The target is the DNA polymerase, beta-like region, from Methanospirillum hungatei.

Target sequence: MYVKNIQEIPLNNSRIKDAIERYLTLIRKKYEDRIEEFILYGSVARSENNEKSDVNLLTIGTDDSCEVEFDIIGLSFDVFMETGIDISPKYRSRKQFDEYCSFSFLQNVIHDGVRIA

Starting minibinder sequence: MSLKEMIKDVIKEISELIDKFIESVEKFKDEDPETYVKAVKQLAKLYKDAIDQDMELLKEMLERLKKQ

Modelled complex:
Amino acid sequence: MYVKNIQEIPLNNSRIKDAIERYLTLIRKKYEDRIEEFILYGSVARSENNEKSDVNLLTIGTDDSCEVEFDIIGLSFDVFMETGIDISPKYRSRKQFDEYCSFSFLQNVIHDGVRIA
Amino acid sequence: MSLKEMIKDVIKEISELIDKFIESVEKFKDEDPETYVKAVKQLAKLYKDAIDQDMELLKEMLERLKKQ
Repeated sequence: MYVKNIQEIPLNNSRIKDAIERYLTLIRKKYEDRIEEFILYGSVARSENNEKSDVNLLTIGTDDSCEVEFDIIGLSFDVFMETGIDISPKYRSRKQFDEYCSFSFLQNVIHDGVRIA
Repeated sequence: MSLKEMIKDVIKEISELIDKFIESVEKFKDEDPETYVKAVKQLAKLYKDAIDQDMELLKEMLERLKKQ
């Protein structure tokens, strides 16, 4: 499933949608064109989540270093403190994603994922 | 990038994140201990998830080498 805006995703919980939108806004503001896409996966993407479920988000960007990986942890923490919604961030560069997408972790993400432009 | 360089980069980024943690949450320790505990638990979870992610990437790299 592919959407241009997180609000288009048919999630049952509007607080989760708003938290994801806040998180994506923070990342795009900081990194702009260095972010290519996001993939929502796991129980929230499958609509099998409960109140305690993490929101699993993979960020795909152009940077091959771990700087973005750790910085988005700080952004997800900020969203958690604002909203109580637990966003669990993952990061892969485009190169890492394309190179390793046939292995078990990324196959699961692709199978479940809702892609957000 | 070598394995050594990757490990050094991860250590540097973890240290910087810990510094940000101290700035953002230590002020709650005395005034709002419930918020402090909530923040510390969340940060610990996020660090563990990041380490697990890096270990998964390493496994993917090793599996690729075995398939050569």

All structures and binding outcomes here are computed predictions, and none has been tested by experiment.

## Variant 1

Mutating E to M at position 16 and E to V at position 63 is predicted to strongly favor complex formation. In helix 1, binder M16 reaches target E67, whereas the glutamate had no steady partner; in helix 2, V63 gives up contact with target F103. The pose shifts, and binder K20 gains a salt bridge to target E67. Removing a negative charge near E67 may help, but neither mutation is tested alone. This variant becomes the working design.

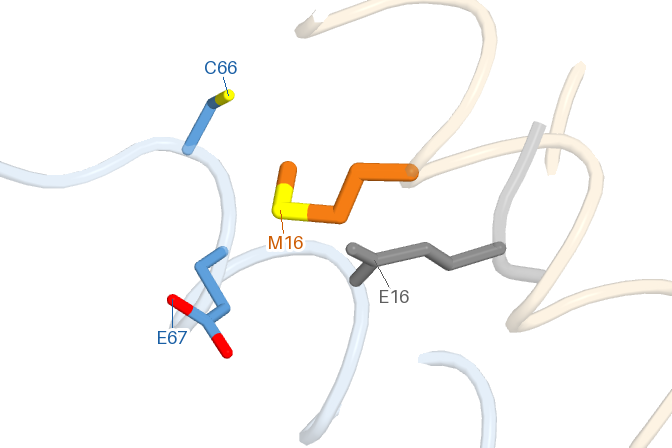
E to M at position 16 beside target C66 and E67, with the old side chain gray, the new one orange and target residues blue. In every panel, a dashed line is a polar contact in that particular model; the text follows the consensus of the predictions, so the two can differ.

## Variant 2

Changing D to E at position 54 and E to I at position 60, both in helix 2, probably impairs binding, as modelled. Binder residue 54 stays near the like charge of target E69. Binder I60 meets target Y100 and F103 but cannot make the glutamate's hydrogen bonds to target S104, a plausible cost. The pose shifts too, and neither mutation is kept.

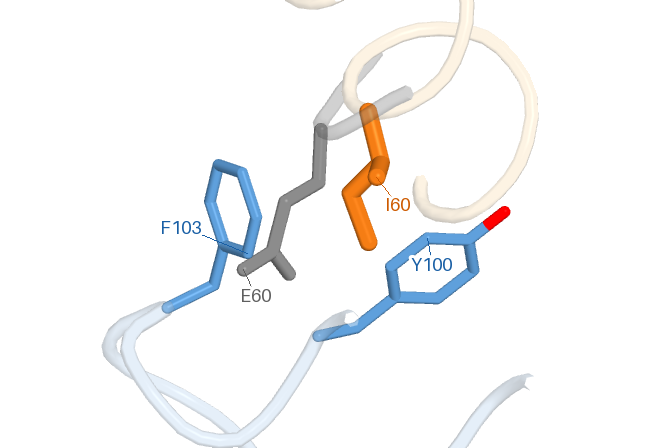
E to I at position 60 with target Y100 and F103, the old binder overlaid on the new pose.

## Variant 3

Assuming the binder acquires K to I at position 45 and D to E at position 54, the complex is expected to be much less stable. Binder I45, in helix 2, only grazes target D86, with which the lysine formed a salt bridge, and binder E54 still faces target E69. Losing that bridge with little in return may contribute, as may a shift in pose. The working design is unchanged.

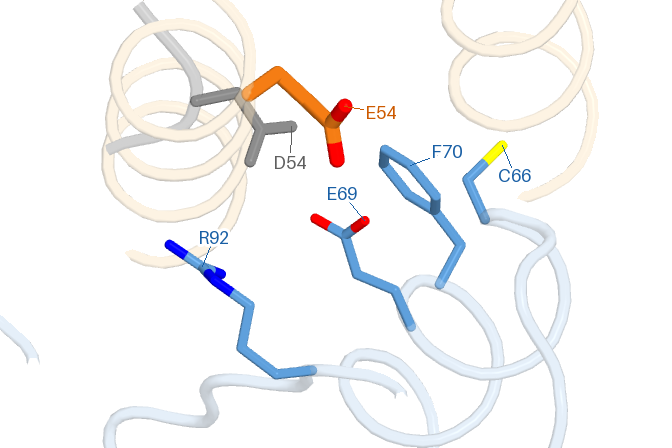
D to E at position 54 with target C66, E69, F70 and R92.

## Variant 4

Once K to D at position 20 and V to I at position 25 are introduced into helix 1, the binder is predicted to grip far more loosely than the working design does. Binder K20 formed salt bridges with target E67 and D71, an acidic patch that would presumably repel aspartate, and D20 finds no steady partner. Binder I25 makes fuller contact with target F77 than valine did, but the pair is discarded.

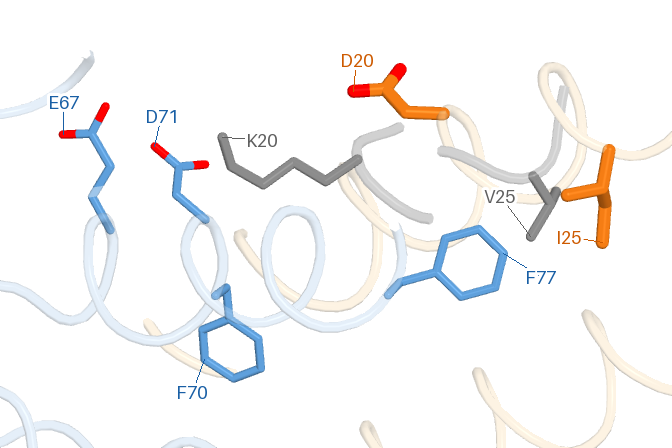
K to D at position 20 and V to I at position 25 with target E67, F70, D71 and F77.

## Variant 5

Mutating M to N at position 16 and A to V at position 50 is computed to strongly disfavor complex formation. The shorter, polar binder N16 loses contact with target E67. In helix 2, binder V50 presses against target E69, F70 and I73, which alanine only brushed. Its bulk may drive the accompanying pose shift, which separates binder L17 from target F70. Neither mutation is retained.

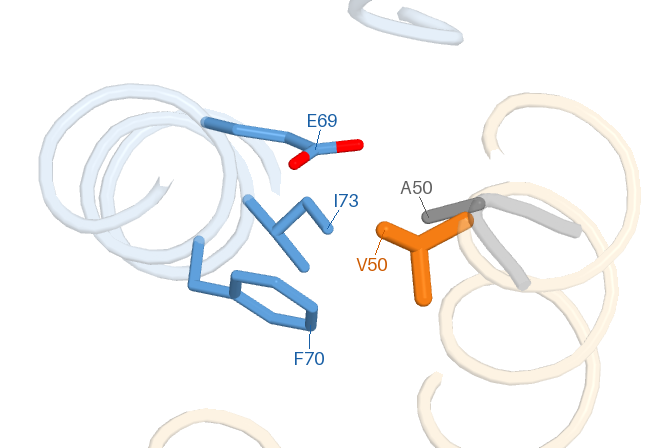
A to V at position 50 with target E69, F70 and I73.

## Variant 6

Changing V to I at position 25 and Y to F at position 47 probably impairs binding, according to the prediction. Binder I25 again rests against target F77, but F47, in helix 2, loses the tyrosine's contacts with target F70 and I73 as the pose moves. The contacts do not reveal why the hydroxyl would matter. The working design stands.

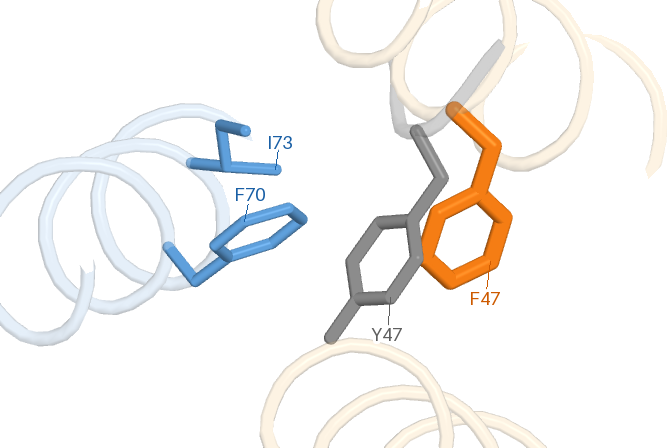
Y to F at position 47 with target F70 and I73.

## Variant 7

Assuming helix 2 acquires L to F at position 43 and K to F at position 45, the complex is predicted to be much more stable. Binder F43 contacts target F77, as leucine did. Binder F45 trades the salt bridge to target D86 for packing against target D54 and D86, perhaps because a broad ring covers this surface well. Elsewhere, binder M1 gains target E99 and binder M6 gains target Y100 and F103, while binder M16 and K20 leave target E67. Both mutations enter the working design.

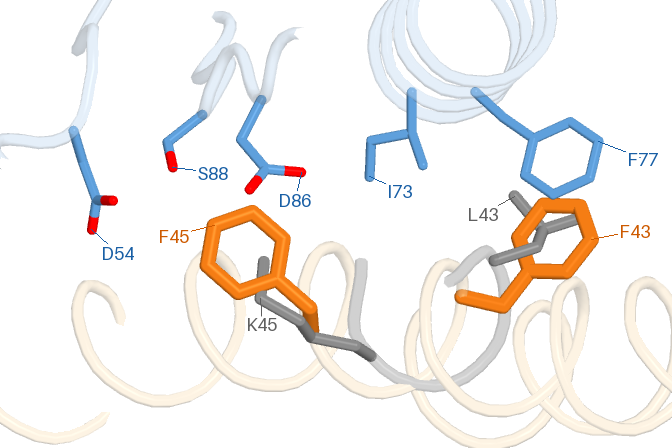
K to F at position 45 and L to F at position 43 with target D54, I73, F77, D86 and S88.

## Variant 8

Once F to L at position 43 and V to E at position 63 are made, the binder is expected to grip about as tightly as the working design does. Binder L43 keeps the contact with target F77, and neither residue at position 63 steadily touches the target. These reversions point to binder F45 as the main source of the gain in variant 7. They are not adopted.

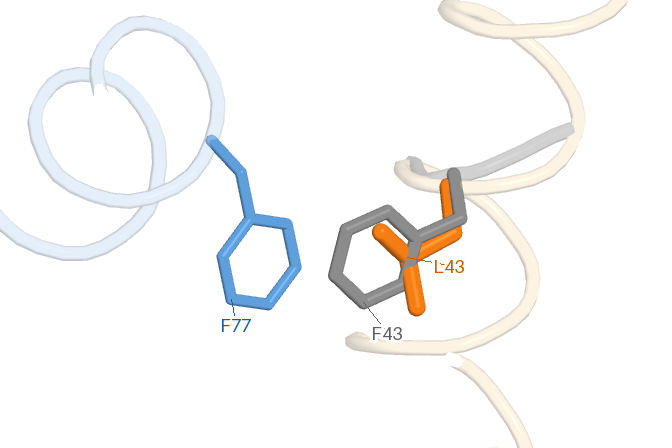
F to L at position 43 with target F77.

## Variant 9

Mutating Q to R at position 42 and M to I at position 55, both in helix 2, likely disfavors formation of the modelled complex. Binder R42 stays against target F77 and F80 and replaces a hydrogen bond to target D86 with a salt bridge. However, binder F45 loses its contact with D86, suggesting that the two compete. Binder residue 55 has no steady target partner in either form. Both mutations are dropped.

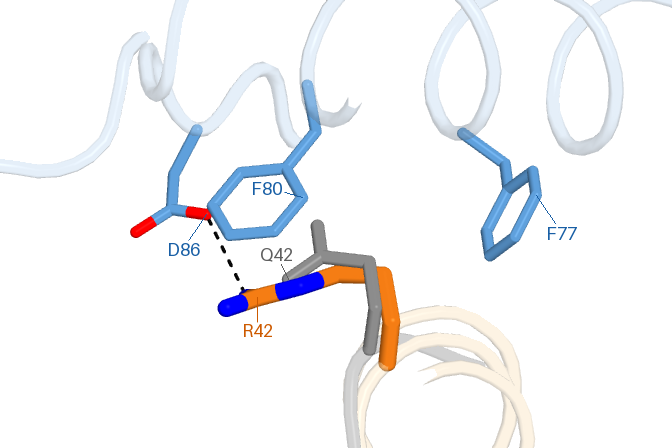
Q to R at position 42 with target F77, F80 and D86.

## Variant 10

Changing Y to V at position 47 and A to G at position 50 is predicted to impair binding severely. Binder V47 no longer reaches target I73, and G50 loses the backbone hydrogen bond to target K90, merely skimming target E69 and I73. Both residues may also destabilize helix 2. The pose shifts, the contacts gained by binder M1 and M6 disappear, and the variant is set aside.

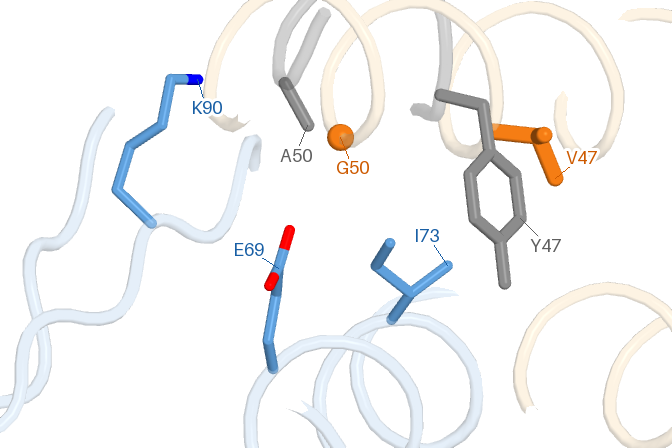
A to G at position 50 and Y to V at position 47 with target E69, I73 and K90.

## Variant 11

Assuming the binder acquires L to F at position 17 and Y to F at position 47, the computed complex will be far less stable. In helix 1, binder F17 adds target I73 to the leucine's contact with target F70, while binder F47 loses I73. The larger residue 17 may crowd the interface, since the pose moves and binder M1 and M6 lose their partners. Neither mutation is carried forward.

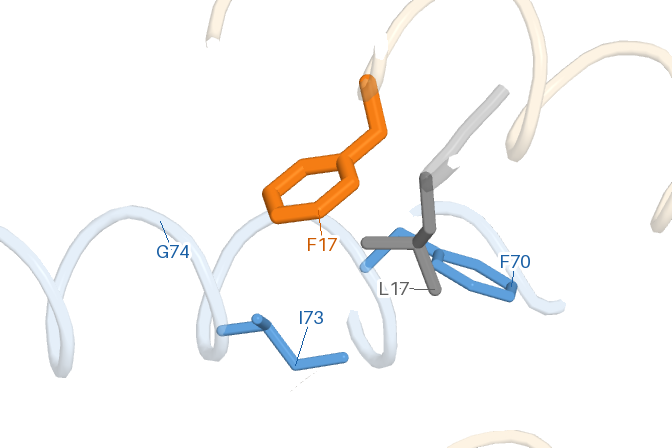
L to F at position 17 with target F70, I73 and G74, the old binder overlaid on the new pose.

## Variant 12

Once S to T at position 2 and F to L at position 43 are made, the predicted grip is about as tight as that of the working design. Binder residue 2, in the N-terminal loop, makes no steady target contact either way, and leucine again appears sufficient against target F77. The working design keeps S2 and F43.

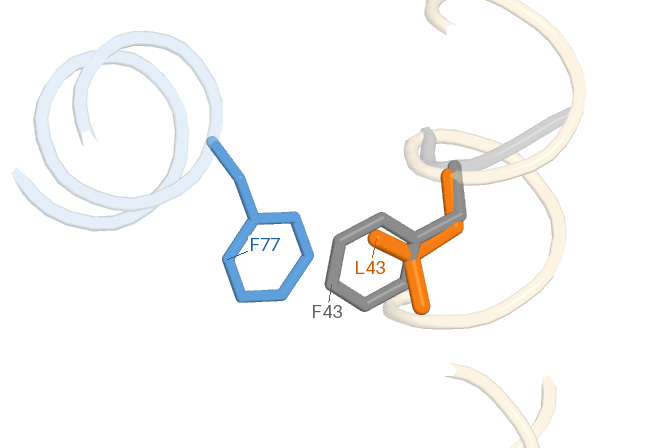
F to L at position 43 beside target F77.

## Variant 13

Mutating M to Y at position 1 and K to F at position 20 likely leaves complex formation unaffected, as modelled. Binder Y1, in the loop, preserves the contact with target E99. Binder F20 spans target C66, E67 and F70, where lysine met only F70, but binder M16 and L17 lose F70. These changes may cancel, and the variant is not kept.

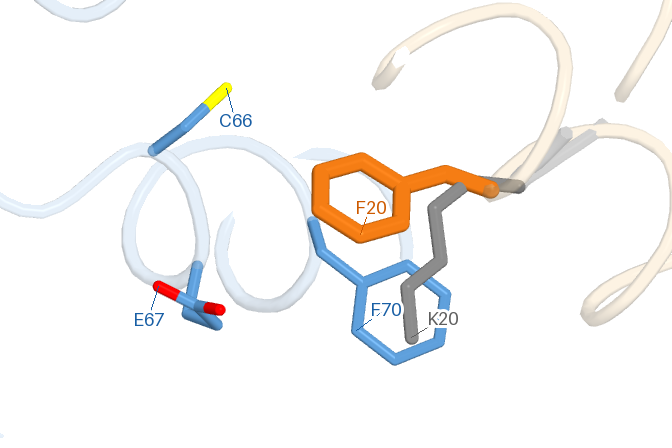
K to F at position 20 with target C66, E67 and F70.

## Variant 14

Changing E to D at position 13 and D to T at position 49 probably makes little difference to predicted binding. In helix 1, the shorter binder D13 loses salt bridges to target K90 and R92 and remains near target E69. In helix 2, binder T49 touches target S88 only lightly, as aspartate did. The bridges seem dispensable, although the contacts do not explain why. The working design is unchanged.

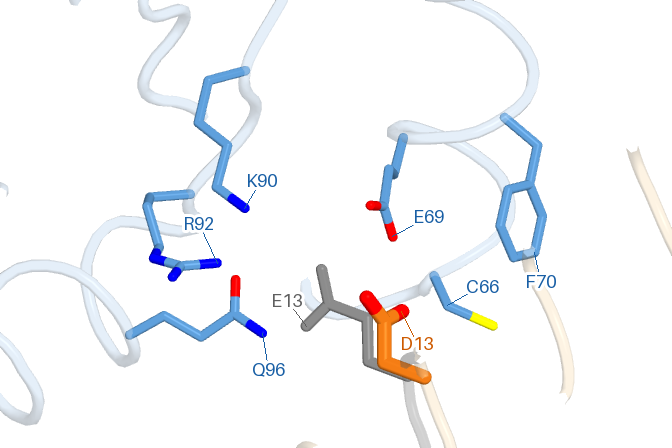
E to D at position 13 with target C66, E69, F70, K90, R92 and Q96.

## Variant 15

Assuming the binder acquires M to V at position 16 and Y to V at position 47, the complex is expected to be much less stable. Binder residue 16 loses target C66 and F70, binder residue 47 loses target I73, and the pose shifts. Valine is plausibly too short at either site, though the effects cannot be separated. Both mutations are discarded.

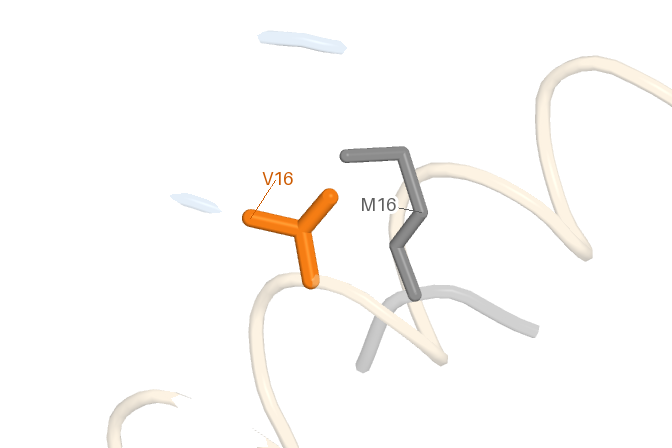
M to V at position 16, the old binder overlaid on the new pose, with no target residue near enough to draw.

## Variant 16

Once F to M at position 45 and R to H at position 64 are made, the binder is predicted to grip about as tightly as the working design does. Binder M45 retains target D86 but not target D54. Near the end of helix 2, binder H64 keeps target F103 but loses hydrogen bonds to target S102. A new hydrogen bond from binder D49 to target S88 may compensate. Neither mutation is adopted.

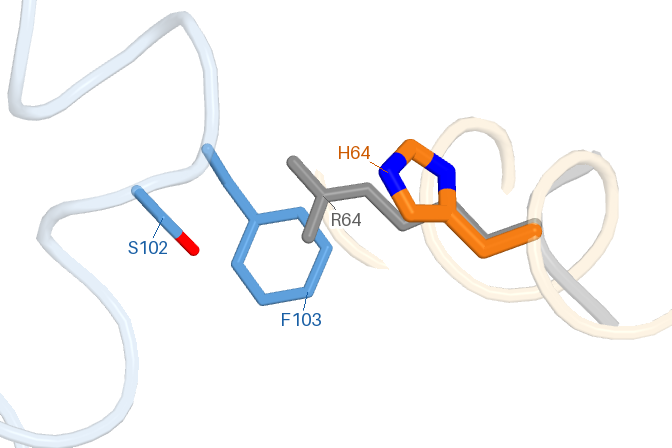
R to H at position 64 with target S102 and F103.

## Final design

The best design is variant 7, predicted to bind far better than the start, with a confidently modelled interface. It carries E to M at position 16, L to F at position 43, K to F at position 45 and E to V at position 63.

Final sequence: MSLKEMIKDVIKEISMLIDKFIESVEKFKDEDPETYVKAVKQFAFLYKDAIDQDMELLKEMLVRLKKQ

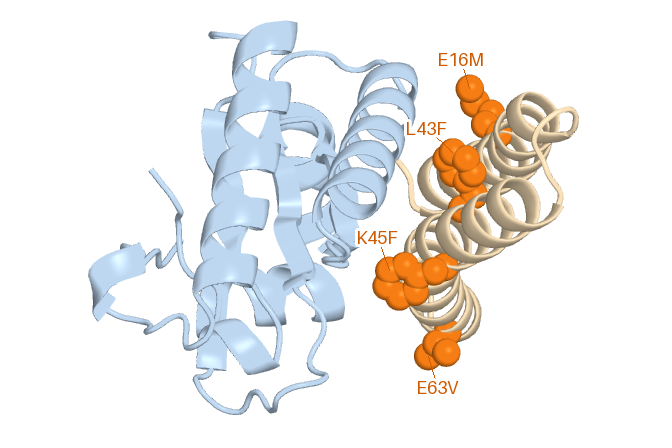
The final complex, with the target pale blue, the binder pale orange and side chains that differ from the start as orange spheres.

The predictions favor a binder that covers two hydrophobic target patches with largely nonpolar side chains. Binder M16, L17, F28, F43, L46 and Y47 line target F70, I73 and F77, while binder M6, L57 and M61 meet target Y100 and F103. Polar contacts complete the interface: binder Q42 with target D86, binder D54 with target K90 and R92, and binder E60 with target S104.

On the binder, the favored residues are methionine at 16, leucine or phenylalanine at 43, phenylalanine or methionine at 45, tyrosine at 47 and a small alanine at 50. The predictions most consistently disfavor replacing Y47. They also argue against short side chains at 16, phenylalanine at 17, aspartate at 20, isoleucine at 25, 45 or 60, arginine at 42 and glutamate at 54, although each appears only alongside a second mutation.